Engineer: How can a nanobody grip a site where greasy side chains lie among amides and acids, which need polar partners once water is displaced? The target is UV-damaged DNA-binding protein rad7 from an unclassified Coemansia, possibly a single domain of it.

Target: MAAFFARRNGFTRVDLGRCYMLTDNAVQELVRHSGATLRHLSLNSVDDSLTQNGLLALAGQMFEQCVGGKEPRLAEQTLGCVGLEVLDVSWVRSTTDNVLETVVSQCKRLASISVYGCGSVSAFAPVRPGLKYVGRECDTL

Starting nanobody: EVQLVESGGGVVQPGGSLRLSCVASRITSLSPYMAWYRQTPGNQRDWLATIILDTILYYADSVKGRFTVSRDNAKNTVYLQMNSLRPEDTALYYCRDYVKDYWGQGTLVTVSS

Computed backbone of the complex, before any changes:
């Protein structure tokens, strides 16, 4: 998956729903090559292999994965997905208020974030005029 | 100017515990990417632990299982919990902000009988 995104750019709508082997590096390569054009992204129901480090890539913050015992490296940063309007991270259980604070701060055109099944997204998730959370547990009974 | 301030160092017996703290000296928030290092006289700084946000943790093999890095975003503080301390853990301990490439002045930990 990472090699696919490294060889292609200019994607505006990407649906990686239920990509069970999706890695942080694959998301990082997507953002590196298509982040400036990306408007809609679904990561719905991807495997636990996607961590907050991969989600930070949406904000242009890229930390290279390292094998155990070695210091991780901060890669060259980008502006991230500055035109992103719709994000679906439903069932991406690594999604937290903290990672969303960084993503929402950088992705200023975000209007909708779907967070079904994200138990670590609370009422303290970042707020902004024109931004809606869909499927947030605290918004239901 | 932003400075990182480490605290919590001191003298402790072998097998003891200490918790180090790292805060920014001004209003500036710590970045998502923070680390702890240590240094003994005449040596390079050794990386110990990295935290990304509050849940993604990496450790050097020499401290894995004994040291725990954590973060409290409400207090803009990163911690290093050091357990089962050994004399070879005696060093000056630093925190680092990877994004801004800031370092603190260090806090001294001495492990001796």
């Amino acid at each position: 998956m990472a090699a696919f995104f490294a060889r292609r750019n200019g994607f505006t709508r990407v649906d990686l729903g239920r990509c069970y082997m999706l890695t942080d590096n694959a998301v990082q390569e997507l953002v590196r090559h298509s982040g400036a054009t990306l408007r809609h992204l679904s990561l719905n129901s991807v495997d636990d292999s996607l961590t907050q480090n991969g989600l930070l890539a949406l904000a242009g913050q890229m930390f290279e994965q390292c094998v155990g015992g070695k210091e991780p490296r901060l890669a060259e940063q980008t502006l991230g997905c500055v035109g992103l309007e719709v994000l679906d991270v439903s069932w991406v259980r690594s999604t937290t208020d903290n990672v969303l604070e960084t993503v929402v701060s950088q992705c200023k055109r975000l209007a909708s974030i779907s967070v079904y099944g994200c138990g670590s997204v609370s009422a303290f998730a970042p707020v902004r005029p024109g931004l809606k959370y869909v499927g947030r547990e605290c918004d239901t009974l | 100017e932003v400075q990182l301030v480490e605290s919590g160092g001191g003298v402790v017996q072998p097998g003891g515990s200490l918790r180090l703290s790292c805060v920014a000296s001004r209003i500036t928030s710590l970045s998502p990417y923070m680390a702890w290092y240590r240094q003994t006289p005449g040596n390079q700084r050794d990386w110990l632990a990295t935290i990304i946000l509050d849940t993604i943790l990496y450790y050097a093999d020499s401290v894995k299982g004994r040291f725990t890095v954590s973060r409290d975003n409400a207090k803009n503080t990163v911690y290093l919990q050091m357990n089962s301390l050994r004399p070879e853990d005696t060093a000056l301990y630093y925190c680092r902000d990877y994004v801004k490439d800031y370092w603190g002045q260090g806090t001294l930990v001495t492990v001796s009988s």

Analyst: It has to cover the nonpolar surfaces while supplying hydrogen bonds or opposite charges to the polar groups. Every structure and outcome here is a computational prediction about the interface, with nothing measured. Residues are numbered sequentially along each chain, without an antibody scheme.

Engineer: What do the nanobody substitutions S29K and Y33F in CDR1 and I56N in CDR2 do?

Analyst: Together they raise predicted affinity, and this design becomes the current lead. Without its hydroxyl, binder position 33 loses a hydrogen bond to the target's Gln61 backbone and settles against target Phe63, Pro72, Arg73 and Leu74. Binder Asn56 hydrogen-bonds to target Asn53, where isoleucine offered only a nonpolar surface, and binder Lys29 grazes target Glu101. The share of each substitution is unknown.

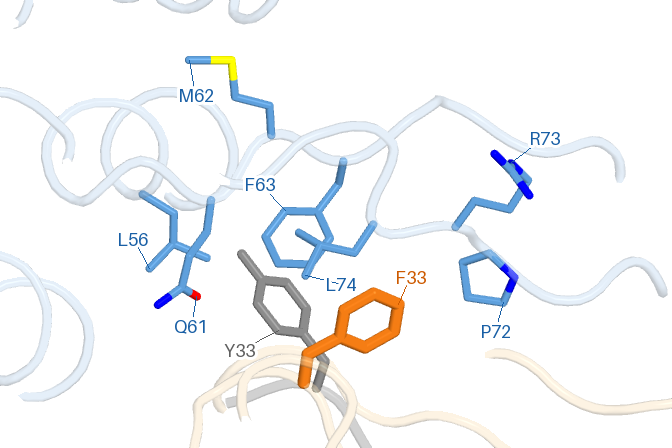
Y33F near target Gln61, Phe63 and Pro72, with the old side chain gray, the new one orange and target residues blue. These views use one predicted model apiece and draw its polar contacts as dashes; the text goes by what most predictions agree on, which may be fewer bonds.

Engineer: And L53F, N56R and Y59N, all in CDR2?

Analyst: That variant underperforms badly in silico, with no reliable bound arrangement. In the current lead, Leu53 lies against target Gln52, Leu56, Asn98 and Val99. Larger side chains at binder positions 53 and 56 may crowd these helices, though that is only an inference.

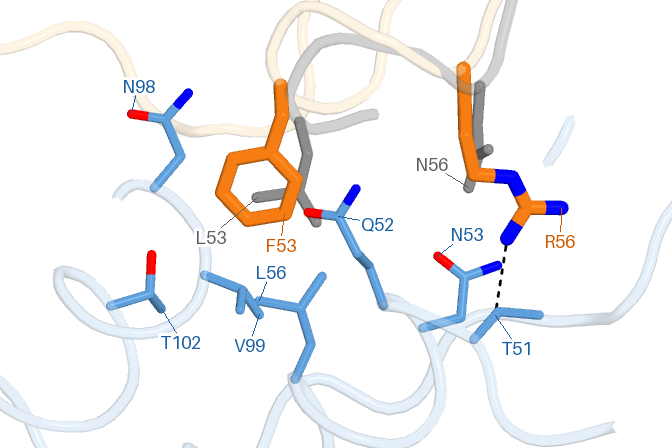
L53F and N56R beside target Gln52, Asn53, Leu56 and Asn98.

Engineer: What about L53G alone?

Analyst: It is predicted to bind more tightly and is carried forward. Glycine gives up most of leucine's contacts, but the neighbouring binder Asp54 gains a backbone hydrogen bond to target Gln52, and binder Phe33 shifts toward target Leu56 and Gln61. Removing the side chain probably lets the loop sit better against the helix.

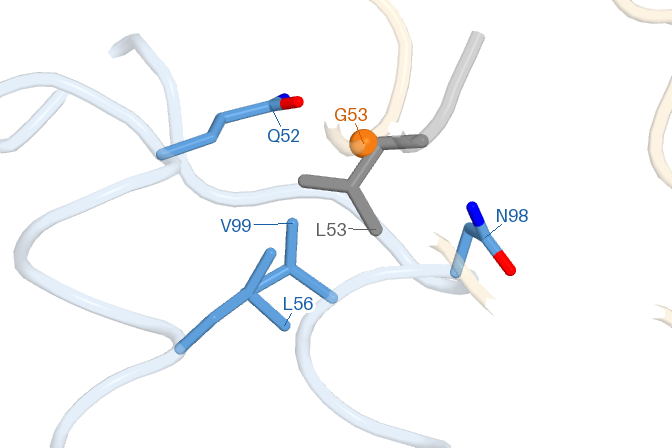
L53G among target Gln52, Leu56, Asn98 and Val99.

Engineer: How does P32N in CDR1 fare with V99I and K100N in CDR3?

Analyst: Predicted affinity is about the same, so the current lead stays. Binder Asn32 keeps proline's contact with target Leu56 and adds hydrogen bonds to target Asn98 and Thr102. Binder Ile99 reaches target Leu74, while position 100 still has no steady partner. Losses elsewhere, including binder Phe33 leaving target Leu56 and Gln61, may offset the gains.

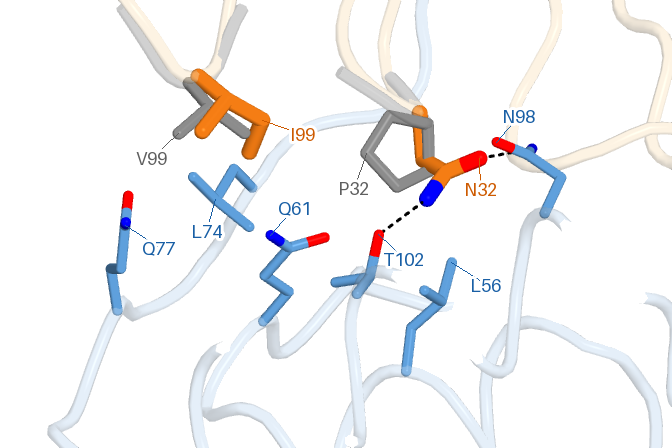
P32N and V99I with target Leu56, Leu74, Asn98 and Thr102.

Engineer: What follows from D54F and Y59L in CDR2, plus R96K in CDR3?

Analyst: Predicted affinity is far lower, and the complex cannot be modelled with confidence. Binder Asp54 hydrogen-bonds to target Gln52, Thr96 and Asn98, a polar cluster that a phenyl ring cannot satisfy. The other replaced residues only brush the target, which makes D54F the likeliest cause without isolating it.

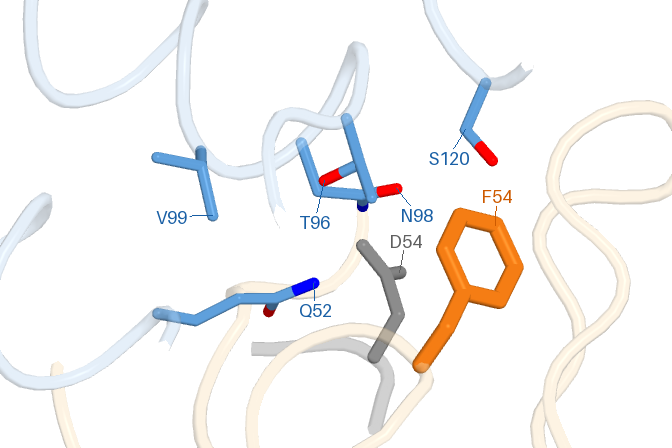
D54F beside target Gln52, Thr96 and Asn98.

Engineer: And F33R by itself?

Analyst: It is predicted to bind much more weakly. Binder Arg33 keeps contact with target Phe63 and hydrogen-bonds to the target's Pro72 backbone, but leaves Leu56 and Gln61. Placing a charge in this largely nonpolar patch probably costs more than the new bond returns.

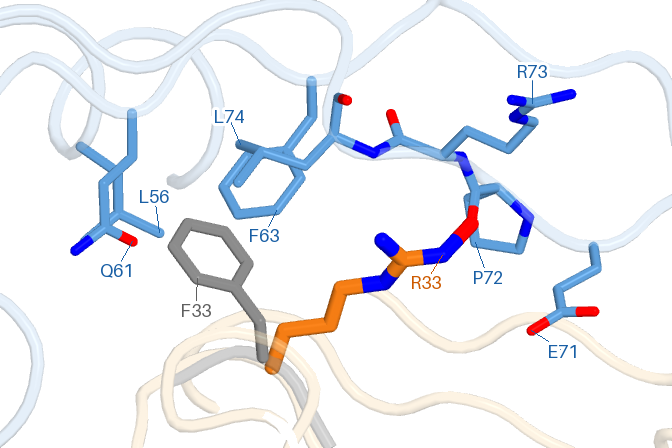
F33R among target Leu56, Gln61, Phe63 and Pro72.

Engineer: What does R96E do?

Analyst: It underperforms severely in silico, and no dependable complex emerges. Binder Arg96 makes only slight contact with target Glu71, but a glutamate there would bring like charges together. Repulsion is a plausible explanation, since charge acts beyond direct contact.

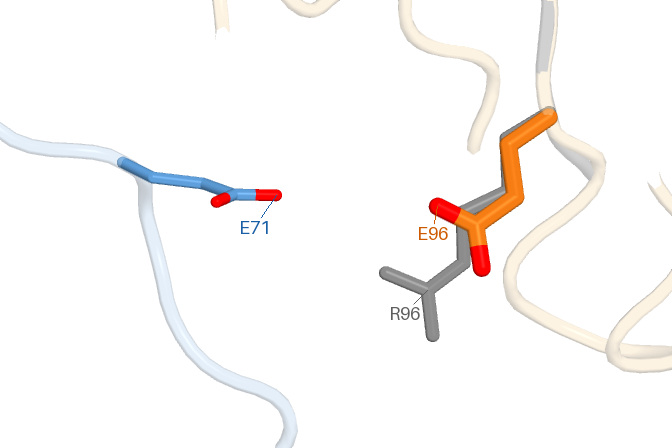
R96E near target Glu71, with the variant laid onto the earlier design's pose.

Engineer: How about D54P, Y58Q and Y98F?

Analyst: Binding is predicted to be far weaker, with the nanobody's placement uncertain. The binder loses the Asp54 carboxylate, the Tyr58 ring that rests on target Cys66 and Pro72, and the hydroxyl of CDR3's Tyr98, a hydrogen-bond partner for target Glu71. Any of these losses could matter.

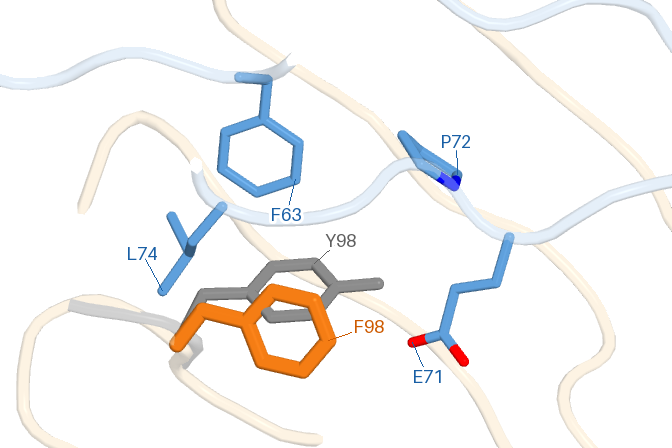
Y98F near target Phe63 and Glu71, with the variant laid onto the earlier design's pose.

Engineer: What happens with K29Y, P32L and D54T?

Analyst: Predicted affinity falls sharply, and there is no trustworthy structure to interpret. Threonine is polar but may be unable to reproduce the hydrogen bonds of binder Asp54. The CDR1 substitutions, near target Glu101, Leu56 and Thr102, could also contribute.

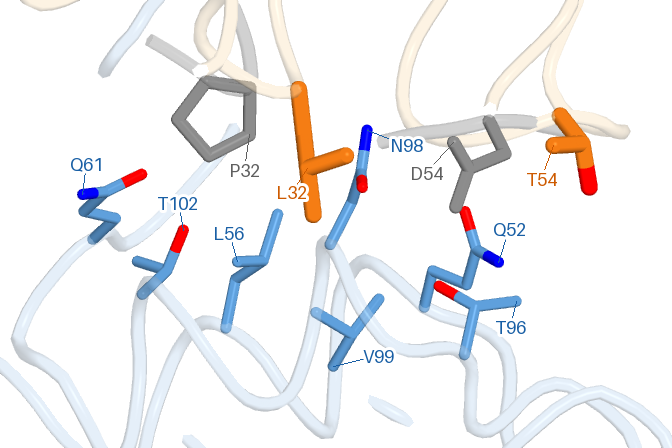
P32L and D54T with target Gln52, Leu56, Thr96 and Asn98.

Engineer: And I52Y and Y58S in CDR2, with V99I?

Analyst: This trial underperforms the current lead by a wide margin in silico. Binder Tyr52 adds a hydrogen bond to target Asn53 and reaches target Leu56, which binder Phe33 no longer touches. Binder Ser58 loses target Cys66, binder Asn56 loses its bond to target Thr51, and binder Ile99 trades target Gln61 for Leu74. The new contacts may come at the expense of the existing fit.

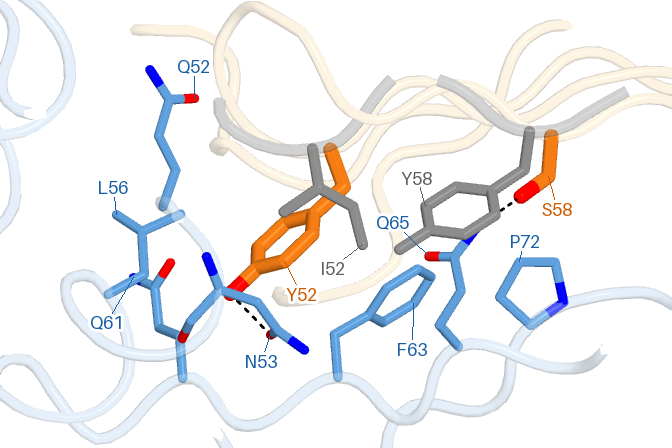
I52Y and Y58S beside target Asn53, Leu56, Phe63 and Pro72.

Engineer: What about F33M, G53L and N56I?

Analyst: The variant is predicted to bind more weakly. Binder Leu53 and Ile56 recover their starting contacts, but the hydrogen bond to target Thr51 goes, and binder Met33 moves toward target Pro72 and Arg73. This fits a preference for small or polar residues in that part of CDR2, although methionine's role is not separated.

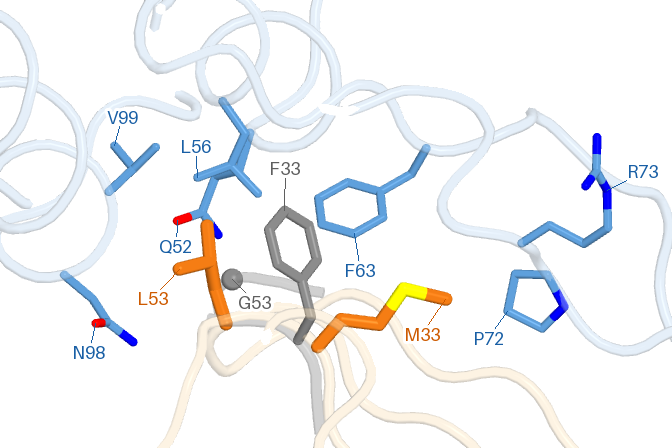
F33M and G53L with target Gln52, Leu56, Phe63 and Pro72.

Engineer: How does Y58R fare alone?

Analyst: Its predicted affinity is lower. Binder Arg58 still meets target Pro72 but loses Cys66. A flat aromatic ring seems to cover this target loop better than a flexible, charged chain.

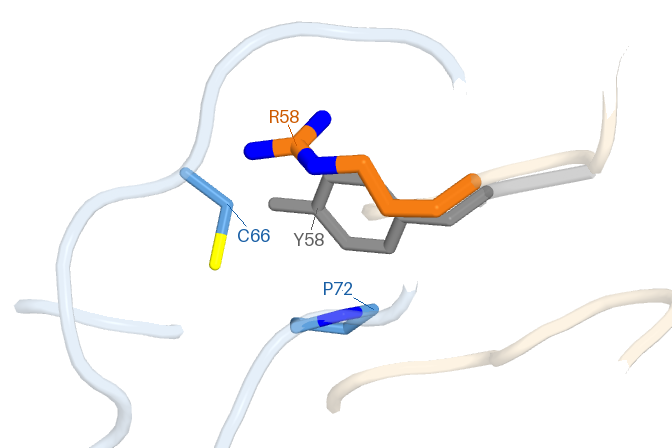
Y58R beside target Cys66 and Pro72.

Engineer: What comes of F33Y, T50I and Y98W?

Analyst: Much weaker binding is predicted. Binder Tyr33 hydrogen-bonds to target Gln61, Ile50 in CDR2 stays on target Pro72, and binder Trp98 keeps a bond to target Glu71 while spreading along that loop. Binder Trp47 loses target Gly69 and binder Ile52 loses target Asn53, but the contacts do not explain so large a drop.

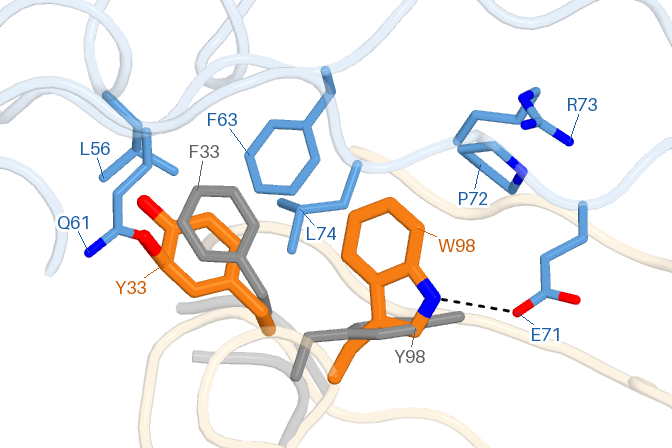
Y98W and F33Y among target Gln61, Phe63, Glu71 and Pro72.

Engineer: And P32N on its own?

Analyst: It performs about level with the current lead in silico and is not kept. The amide again bonds to target Asn98 and Thr102, while binder Phe33 shifts away from target Leu56 and Gln61. New hydrogen bonds may merely repay the cost of removing water from the groups involved.

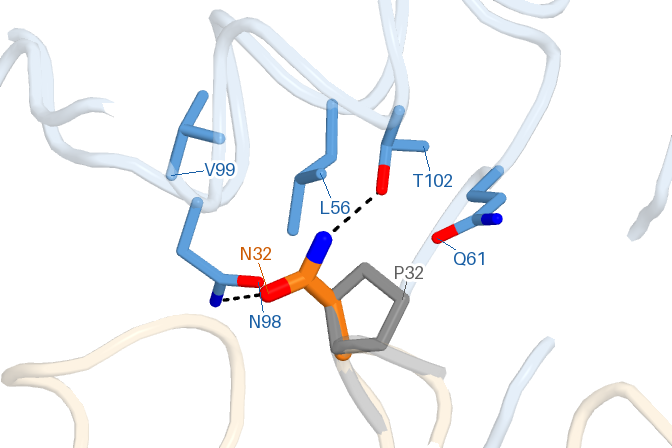
P32N near target Leu56, Asn98 and Thr102.

Engineer: What do P32F, F33V and Y59H give?

Analyst: They give a far lower predicted affinity. Binder Phe32 reaches target Gln61, but the smaller Val33 retains only target Phe63, and binder Tyr98 loses target Glu71. His59, like the tyrosine it replaces, only skims target Gly69. A ring at binder position 32 apparently cannot make up for these changes.

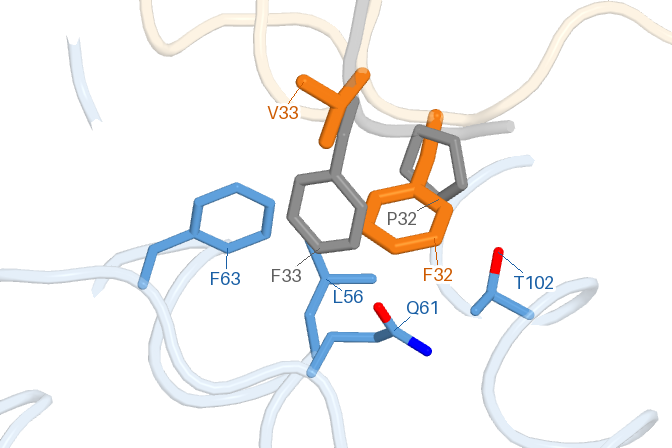
P32F and F33V with target Leu56, Gln61, Phe63 and Thr102.

Engineer: How about F33M, N56T and Y98R?

Analyst: Predicted binding is essentially unchanged, and the current lead stands. Binder Arg98 forms a salt bridge with target Glu71, and binder Met33 covers target Phe63, Pro72, Arg73 and Leu74. Binder Thr56 lacks the hydrogen bond to target Thr51, so gains and losses may cancel.

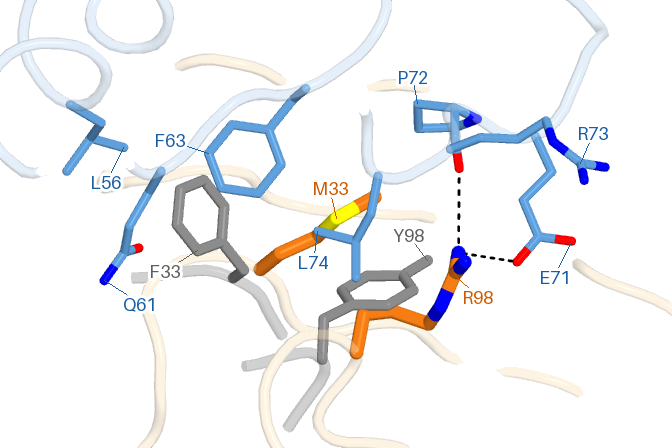
F33M and Y98R among target Phe63, Glu71, Pro72 and Leu74.

Engineer: What does N56D change?

Analyst: Predicted affinity holds steady, so asparagine stays. Aspartate has a similar shape and keeps the hydrogen bond to target Thr51, suggesting that this position tolerates a negative charge.

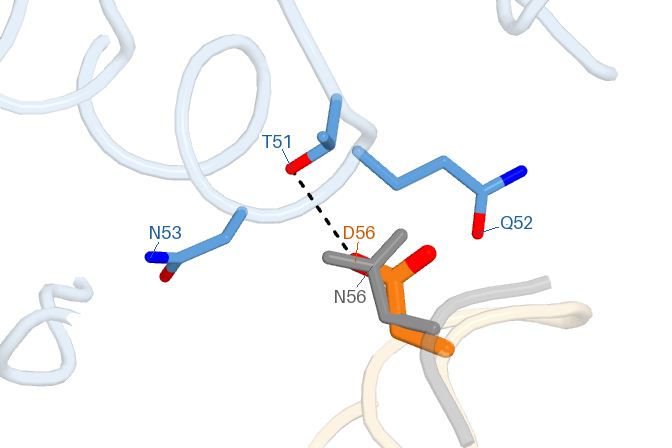
N56D beside target Thr51, Gln52 and Asn53.

Engineer: And P32N, Y98R and V99I together?

Analyst: This combination outperforms the current lead in silico and replaces it. Binder Arg98 exchanges tyrosine's hydrogen bond for a salt bridge with target Glu71, binder Asn32 bonds to target Asn98 and Thr102, and binder Ile99 stays against target Gln61. The salt bridge is a plausible contributor, but each substitution also appears in a trial with no gain, so the benefit may depend on the combination.

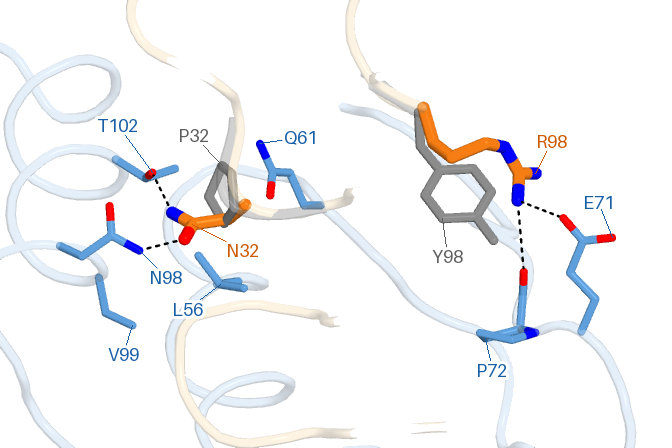
P32N and Y98R with target Glu71, Asn98 and Thr102.

Engineer: Which design is best overall?

Analyst: That one, carrying S29K, P32N, Y33F, L53G, I56N, Y98R and V99I. It is predicted to bind far more tightly than the starting nanobody, and its interface is modelled with confidence.

Final nanobody: EVQLVESGGGVVQPGGSLRLSCVASRITKLSNFMAWYRQTPGNQRDWLATIIGDTNLYYADSVKGRFTVSRDNAKNTVYLQMNSLRPEDTALYYCRDRIKDYWGQGTLVTVSS

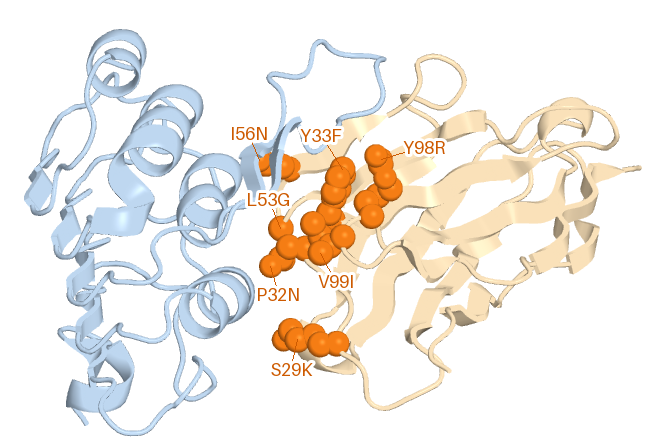
The whole final complex, with the target pale blue, the binder pale orange and side chains that differ from the start as orange spheres.

Engineer: So what does this target want from a binder?

Analyst: In CDR1, the predictions favor a sizeable nonpolar side chain at position 33 against target Phe63. Phenylalanine serves, methionine is tolerated in one combination, and arginine fares poorly. Binder Asn32 supplies hydrogen bonds, though it is neutral alone.

In CDR2, they favor glycine over leucine at 53, aspartate at 54 facing target Gln52, Thr96 and Asn98, a small polar residue at 56, and tyrosine at 58 over target Cys66 and Pro72. Around target Glu71, they favor positive charge from binder Arg96 and Arg98, alongside the framework's Tyr37 and Trp47, which contact that loop and are never varied.

They argue against an acid at binder position 96 and arginine at 33 or 58. Replacing Asp54 or adding bulky rings at 32, 52 or 53 also looks unfavorable, although that evidence comes only from combined substitutions.